# Fitting a nanobody to ribosomal protein L7A

The nanobody studied here covers a largely helical surface of ribosomal protein L7A from *Hamiltosporidium*, where aromatic and aliphatic side chains lie among polar and charged ones, with loops alongside.

Target sequence: MKQTLESDIFDIKKLEKEQSDKILNILKDSNSYLTTYNQLMNIYEDIHGKRVSYIFVCQDDIQHTFIFQHLPLFARHYNIKLYKFPKGTQKVIEKICNKKFVNIISIFKDDPITVKIEKIFLL

Starting nanobody: QLQLVESGGGLVQAGGSLRLSCTASGSVFLMGWFRQGPGKEREFVAYISIKIGLIYYADSVKGRFTISRDNAKNTLYLQMNSLKSEDTAVYYCAALAAGEPAPEVWGKGTRVTVSS

All structures and binding changes described here are computational predictions, not experimental observations. Residues are numbered sequentially along each chain, without an antibody numbering scheme. Each round makes substitutions in the running best, initially the starting nanobody.

## Around the target's Phe66 and His70

Round 1 puts phenylalanine in place of Leu54 and aspartate in place of Glu104, and the modelled interface holds steady. Phe54 keeps the contact with target His77 and also reaches Leu73. The shorter Asp104 still lies against target Thr65 and Phe66 and hydrogen-bonds to the Phe66 backbone, although binder Leu96 loses touch with that residue. Neither substitution is kept.

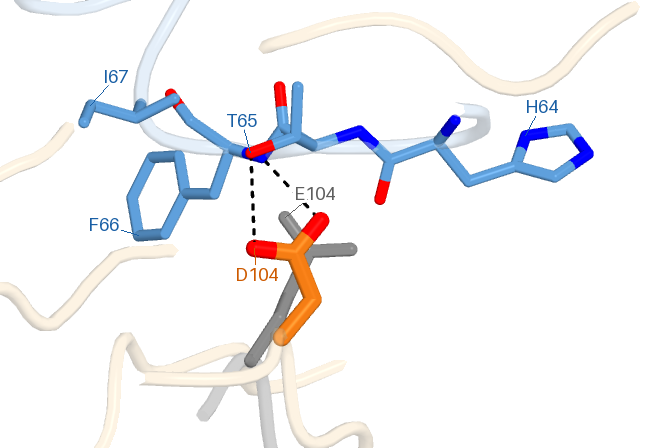
Aspartate in place of Glu104 near target Thr65 and Phe66, with the old side chain gray, the new one orange and target residues blue. The close-ups each come from a single predicted structure, whose polar contacts are dashed; only those that persist from model to model count as bonds in the text.

With arginine in place of Ser49 and valine in place of Leu54, the modelled interface deteriorates. Ser49 only grazed target His70, while Leu54 rested against target His77. The variant cannot be placed reliably, so its contacts are unknown and neither substitution can be singled out.

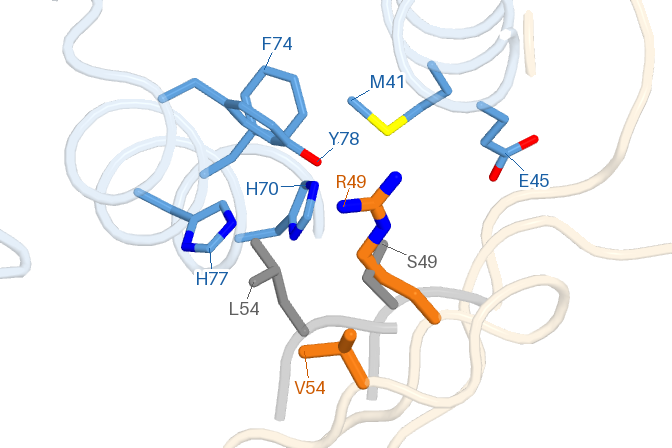
Arginine in place of Ser49 and valine in place of Leu54, with target His70, Phe74 and His77.

Round 3 tries isoleucine in place of Glu104, and the modelled interface deteriorates sharply. No dependable arrangement of the complex emerges. Glutamate and aspartate can both accept a hydrogen bond from the target's Phe66 backbone, whereas a hydrocarbon side chain cannot, which may explain the loss.

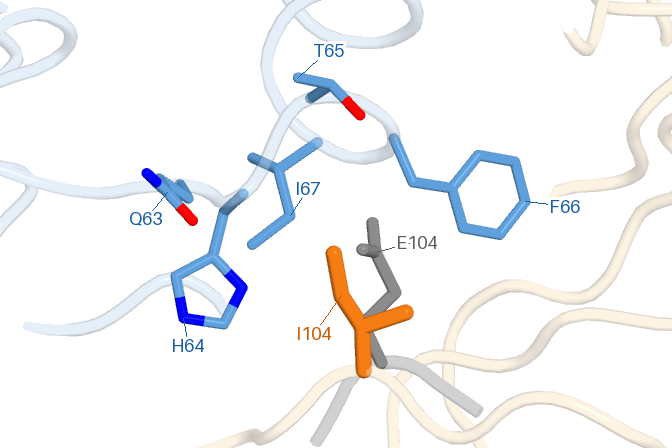
Isoleucine in place of Glu104, beside target His64, Thr65 and Phe66.

Next come aspartate in place of Leu30 and alanine in place of Gly99. The modelled interface deteriorates. Asp30 hydrogen-bonds to target Tyr37 and stays against Phe66, but gives up leucine's contact with His70. Ala99 preserves the backbone hydrogen bond to target Asn38, while binder Tyr47 parts from target Leu73. Burying a charge among aromatic rings is a plausible cost, though the paired substitutions leave the cause open.

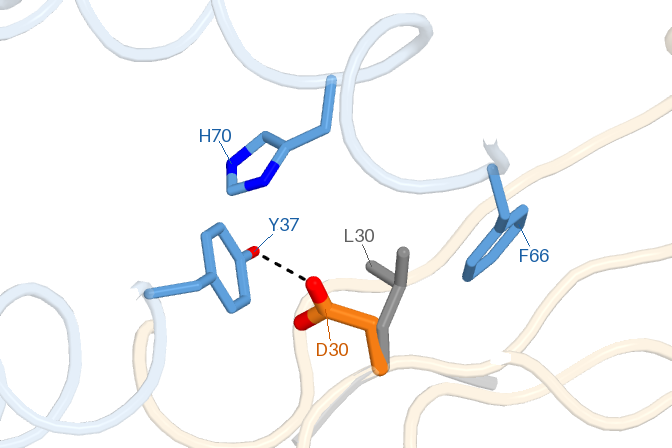
Aspartate in place of Leu30, among target Tyr37, Phe66 and His70.

## From the target's Asn38 across to Leu73

Serine in place of Ala98 leaves the modelled interface much as it was. This position in the binder's CDR3 loop had no consistent partner, and serine merely brushes target Asn38, apparently too lightly to matter. The starting nanobody remains the running best.

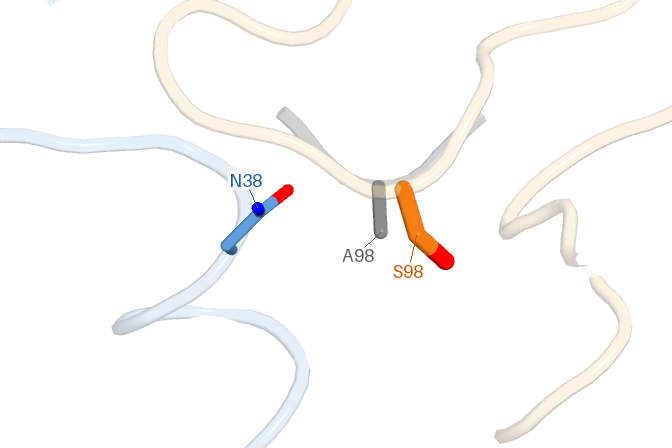
Serine in place of Ala98, near target Asn38.

Round 6 combines tryptophan in place of Met31 with valine in place of Leu96, with no appreciable change in the modelled interface. Despite its bulk, Trp31 only skims target Phe66, as methionine did. The smaller Val96 loses target Tyr37 but retains Phe66 and Ile67. The pair is set aside.

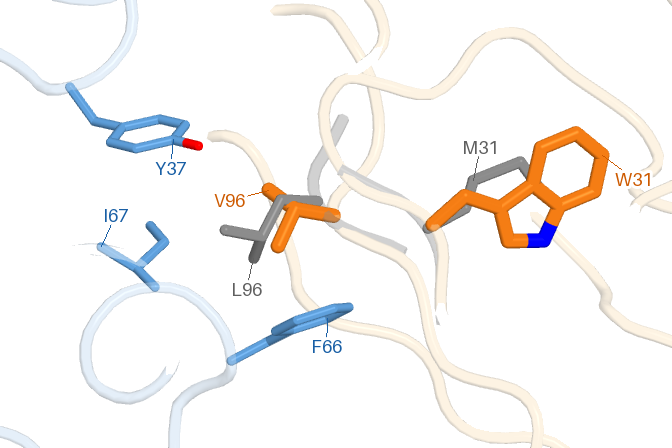
Valine in place of Leu96 and tryptophan in place of Met31, with target Tyr37, Phe66 and Ile67.

With tryptophan in place of Tyr56, the modelled interface stays level. Either ring leans on target Leu73, and the larger one finds no additional partner, so its extra surface seems to go unused. Tyr56 stays.

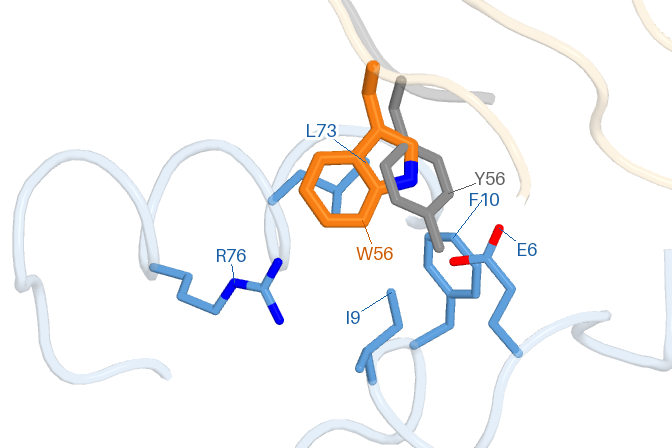
Tryptophan in place of Tyr56, with target Glu6, Phe10 and Leu73.

Round 8 introduces tryptophan in place of Ala94 and histidine in place of Ala98. The modelled interface deteriorates severely, and the binder's position becomes uncertain. Ala94 sat directly against target Phe66, while Ala98 had no lasting contact. An indole may not fit where a methyl group did, but histidine's share in the result is unknown.

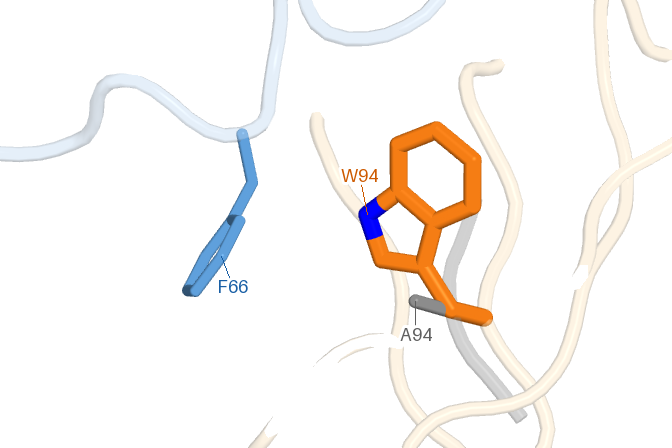
Tryptophan in place of Ala94, beside target Phe66.

## The target's His70, Glu45 and Phe101

Given isoleucine in place of Ser49 and arginine in place of Pro101, the modelled interface improves. Ile49 settles against target His70, which serine scarcely reached, and binder Arg101 takes over proline's contact with target Phe101. Binder Ala102 now meets target Tyr37 and binder Glu104 hydrogen-bonds to target His64, although the bond from binder Gly99 to target Asn38 disappears. Fuller nonpolar packing and arginine's attraction to aromatic rings could both contribute. The pair enters the running best.

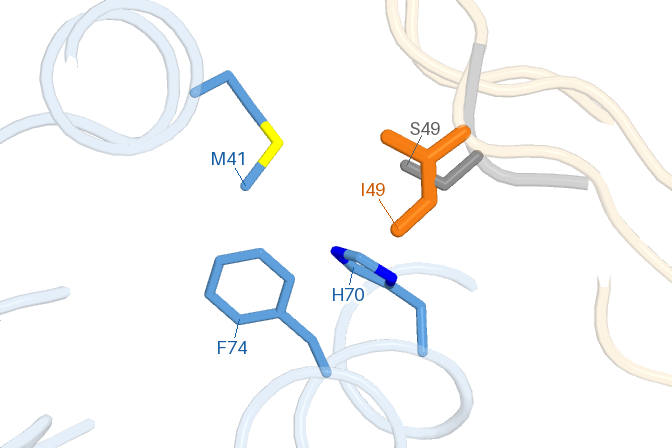
Isoleucine in place of Ser49, with target Met41, His70 and Phe74.

Round 10 puts valine in place of Lys51, and the modelled interface deteriorates. Valine still touches target Glu45 and adds Met41, but offers no positive charge to complement the glutamate. That may outweigh the added packing. Farther away, binder Glu104 loses its hydrogen bond to target His64.

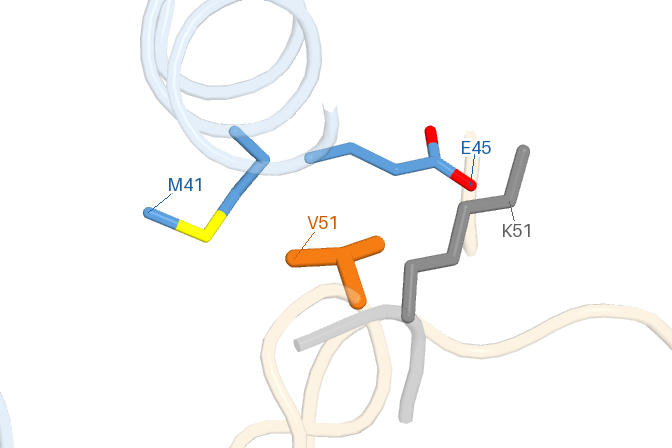
Valine in place of Lys51, beside target Met41 and Glu45.

Serine in place of Ile49 comes together with isoleucine in place of Lys51, and the modelled interface deteriorates. Position 49 returns to a glancing contact with target His70. Ile51, like valine, presents an uncharged surface to target Met41 and Glu45. Both substitutions may cost something, but this round cannot separate them.

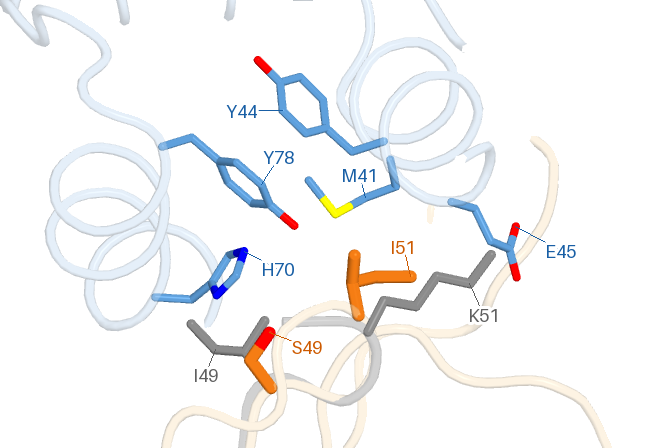
Isoleucine in place of Lys51 and serine in place of Ile49 near target Met41, Glu45 and His70, with the old binder laid onto the new pose.

When glutamate stands in place of Arg101, the modelled interface deteriorates. It hardly reaches target Phe101, the binder shifts, and binder Glu104 loses hydrogen bonds to target His64 and the Thr65 backbone. Proline and arginine both lay against the Phe101 ring, whose electron-rich face is probably a poorer partner for a carboxylate.

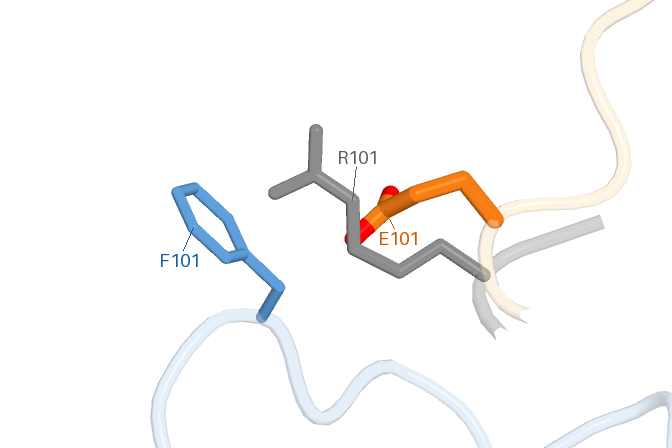
Glutamate in place of binder Arg101, next to target Phe101.

## Between the target's Met41 and Phe66

Round 13 brings leucine in place of Phe29 and valine in place of Ile50. The modelled interface improves greatly. Leu29 keeps target Tyr37 and Asn38 but releases Met41, while position 50 has no stable target contact before or after. Binder Lys51 now lies against target Met41 and hydrogen-bonds to Asn42, and binder Phe44 reaches target Gln69.

Trimming these side chains may let their neighbours seat better, although neither substitution is tested alone. Some contacts also go, including the hydrogen bond between binder Glu104 and target His64. Both substitutions join the running best.

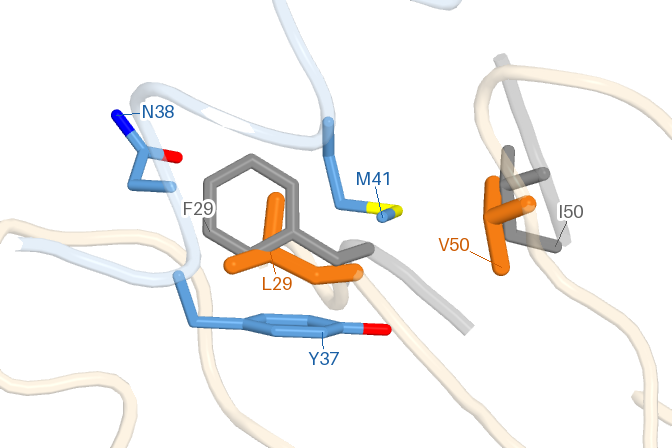
Leucine in place of Phe29 and valine in place of Ile50, with target Tyr37, Asn38 and Met41.

With isoleucine in place of Gly32, the modelled interface deteriorates steeply. Isoleucine presses on target Phe66, which glycine only just touched, but the binder moves. Its Tyr47 comes away from target Phe66, its Phe44 from Gln69 and its Lys51 from Met41. Glycine probably leaves room that the target's ring needs, so a new contact can come at the expense of the wider fit.

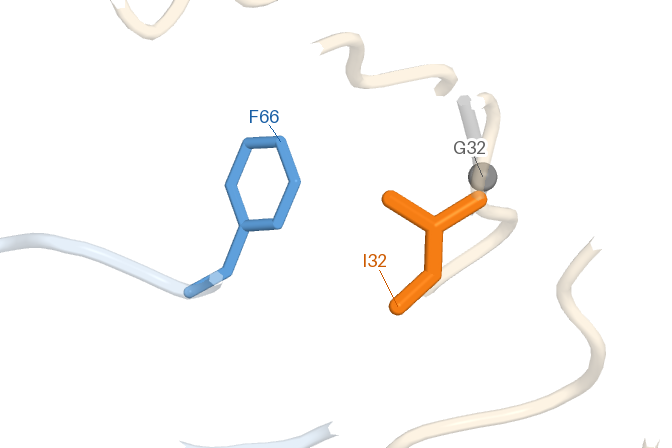
Isoleucine in place of Gly32, beside target Phe66.

Round 15 tests aspartate in place of Ile49, and the modelled interface deteriorates badly. Firm contact with target His70 gives way to faint contacts with Tyr37, Met41 and His70. The carboxylate probably sheds water here without gaining a hydrogen bond in return.

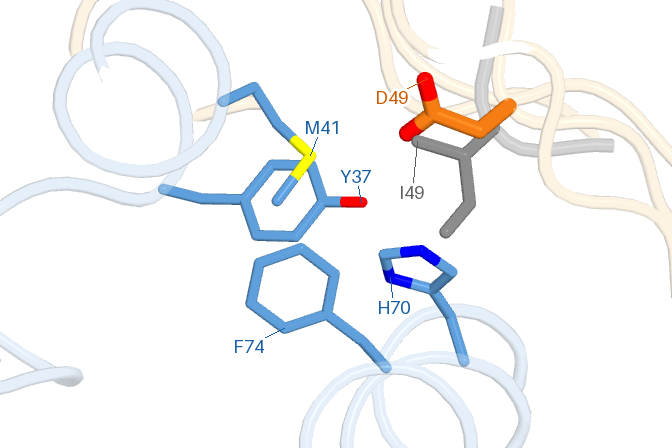
Aspartate in place of Ile49, among target Tyr37, Met41, His70 and Phe74.

Alanine in place of Tyr47, paired with phenylalanine in place of Tyr56, makes little difference to the modelled interface. Ala47 retains target Phe66 but loses Leu73 and the hydrogen bonds to His70, while Phe56 keeps target Leu73 and trades Glu6 for Phe74. The binder shifts, bringing its Phe44 onto target Leu73 and breaking the salt bridge from its Lys51 to target Glu45. The contacts do not clearly explain why these losses are tolerated. The running best is unchanged.

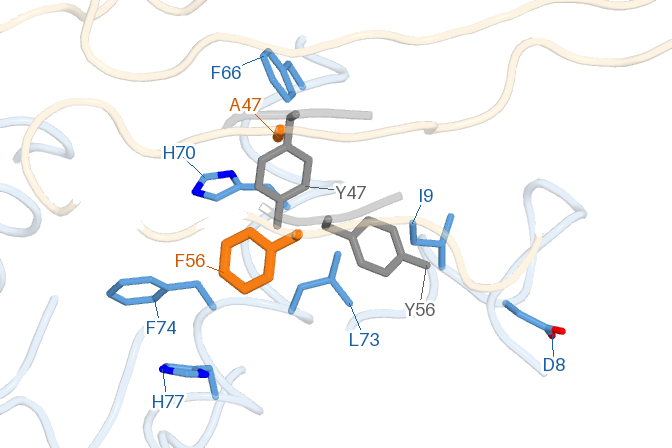
Phenylalanine in place of Tyr56 and alanine in place of Tyr47, with target Phe66, His70, Leu73 and Phe74.

## Along the binder's CDR3 loop

Round 17 places valine in place of Ile55 and tyrosine in place of Leu96, and the modelled interface neither improves nor deteriorates noticeably. Position 55 remains without a regular partner. Tyr96 keeps target Tyr37 and Ile67 and adds a hydrogen bond to His64. However, the binder moves, separating its Glu100 from target Lys99 and its Ala102 from target Tyr37. Gains and losses may cancel, and neither substitution is retained.

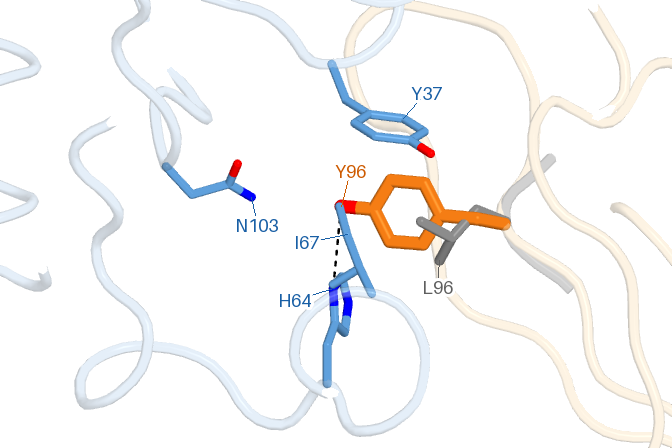
Tyrosine in place of Leu96, with target Tyr37, His64 and Ile67.

With proline in place of Ala94 and tyrosine in place of Glu100, the modelled interface is essentially unchanged. Compact proline maintains the contact with target Phe66. Tyr100 exchanges a salt bridge to target Lys99 for contacts with target Thr36 and Phe101 and a hydrogen bond to the target's Lys100 backbone. The trade appears even, and the pair is not carried forward.

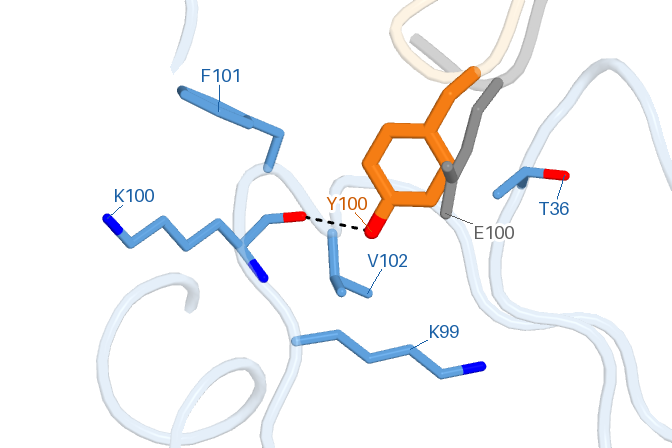
Tyrosine in place of Glu100, with target Thr36, Lys99, Lys100 and Phe101.

Round 19 tries serine in place of Ala102, and the modelled interface improves. Serine rests against target Tyr37 as alanine did, and binder Gly99 regains its backbone hydrogen bond to target Asn38. Since serine itself gains no target partner, it may act by favoring a suitable loop shape. It joins the running best.

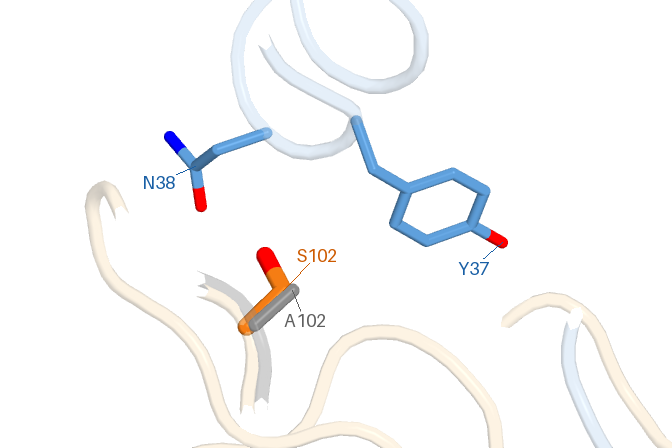
Serine in place of Ala102, near target Tyr37 and Asn38.

## The interface as a whole

The best design overall carries leucine in place of Phe29, isoleucine in place of Ser49, valine in place of Ile50, arginine in place of Pro101 and serine in place of Ala102. Its modelled interface is greatly improved over the start, and its arrangement is predicted with confidence.

Final nanobody: QLQLVESGGGLVQAGGSLRLSCTASGSVLLMGWFRQGPGKEREFVAYIIVKIGLIYYADSVKGRFTISRDNAKNTLYLQMNSLKSEDTAVYYCAALAAGERSPEVWGKGTRVTVSS

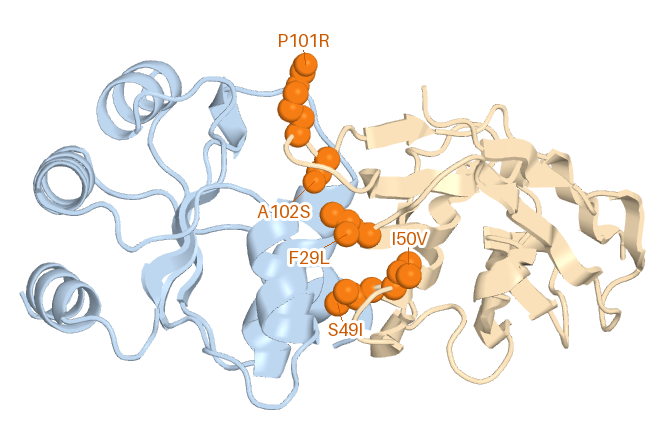
The final complex, with the target pale blue, the binder pale orange and side chains that differ from the start as orange spheres.

The predictions favor a binder that surrounds target Phe66 and His70 with mostly nonpolar side chains, here Leu30, Phe34, Tyr47, Ile49 and Leu96. They also favor leaving room for Phe66, with glycine at binder position 32 and a compact residue at 94. Binder Leu29 and Val50 are favored as a pair.

Around that core, the preferred binder offers lysine at 51 for target Glu45 and Asn42, and an acidic hydrogen-bond acceptor at 104 for the target's Phe66 backbone. It has serine at 102 beside target Tyr37, and a residue at 101, such as arginine, that can lie against target Phe101. Binder positions 47, 56, 96 and 100 accept some alternatives without predicted gain.

The modelled results argue against charge at binder positions 30 and 49, bulk at 32 and 94, aliphatic replacements at 51 and 104, and glutamate at 101. The cautions at 30 and 94 are less certain because they rest on paired substitutions.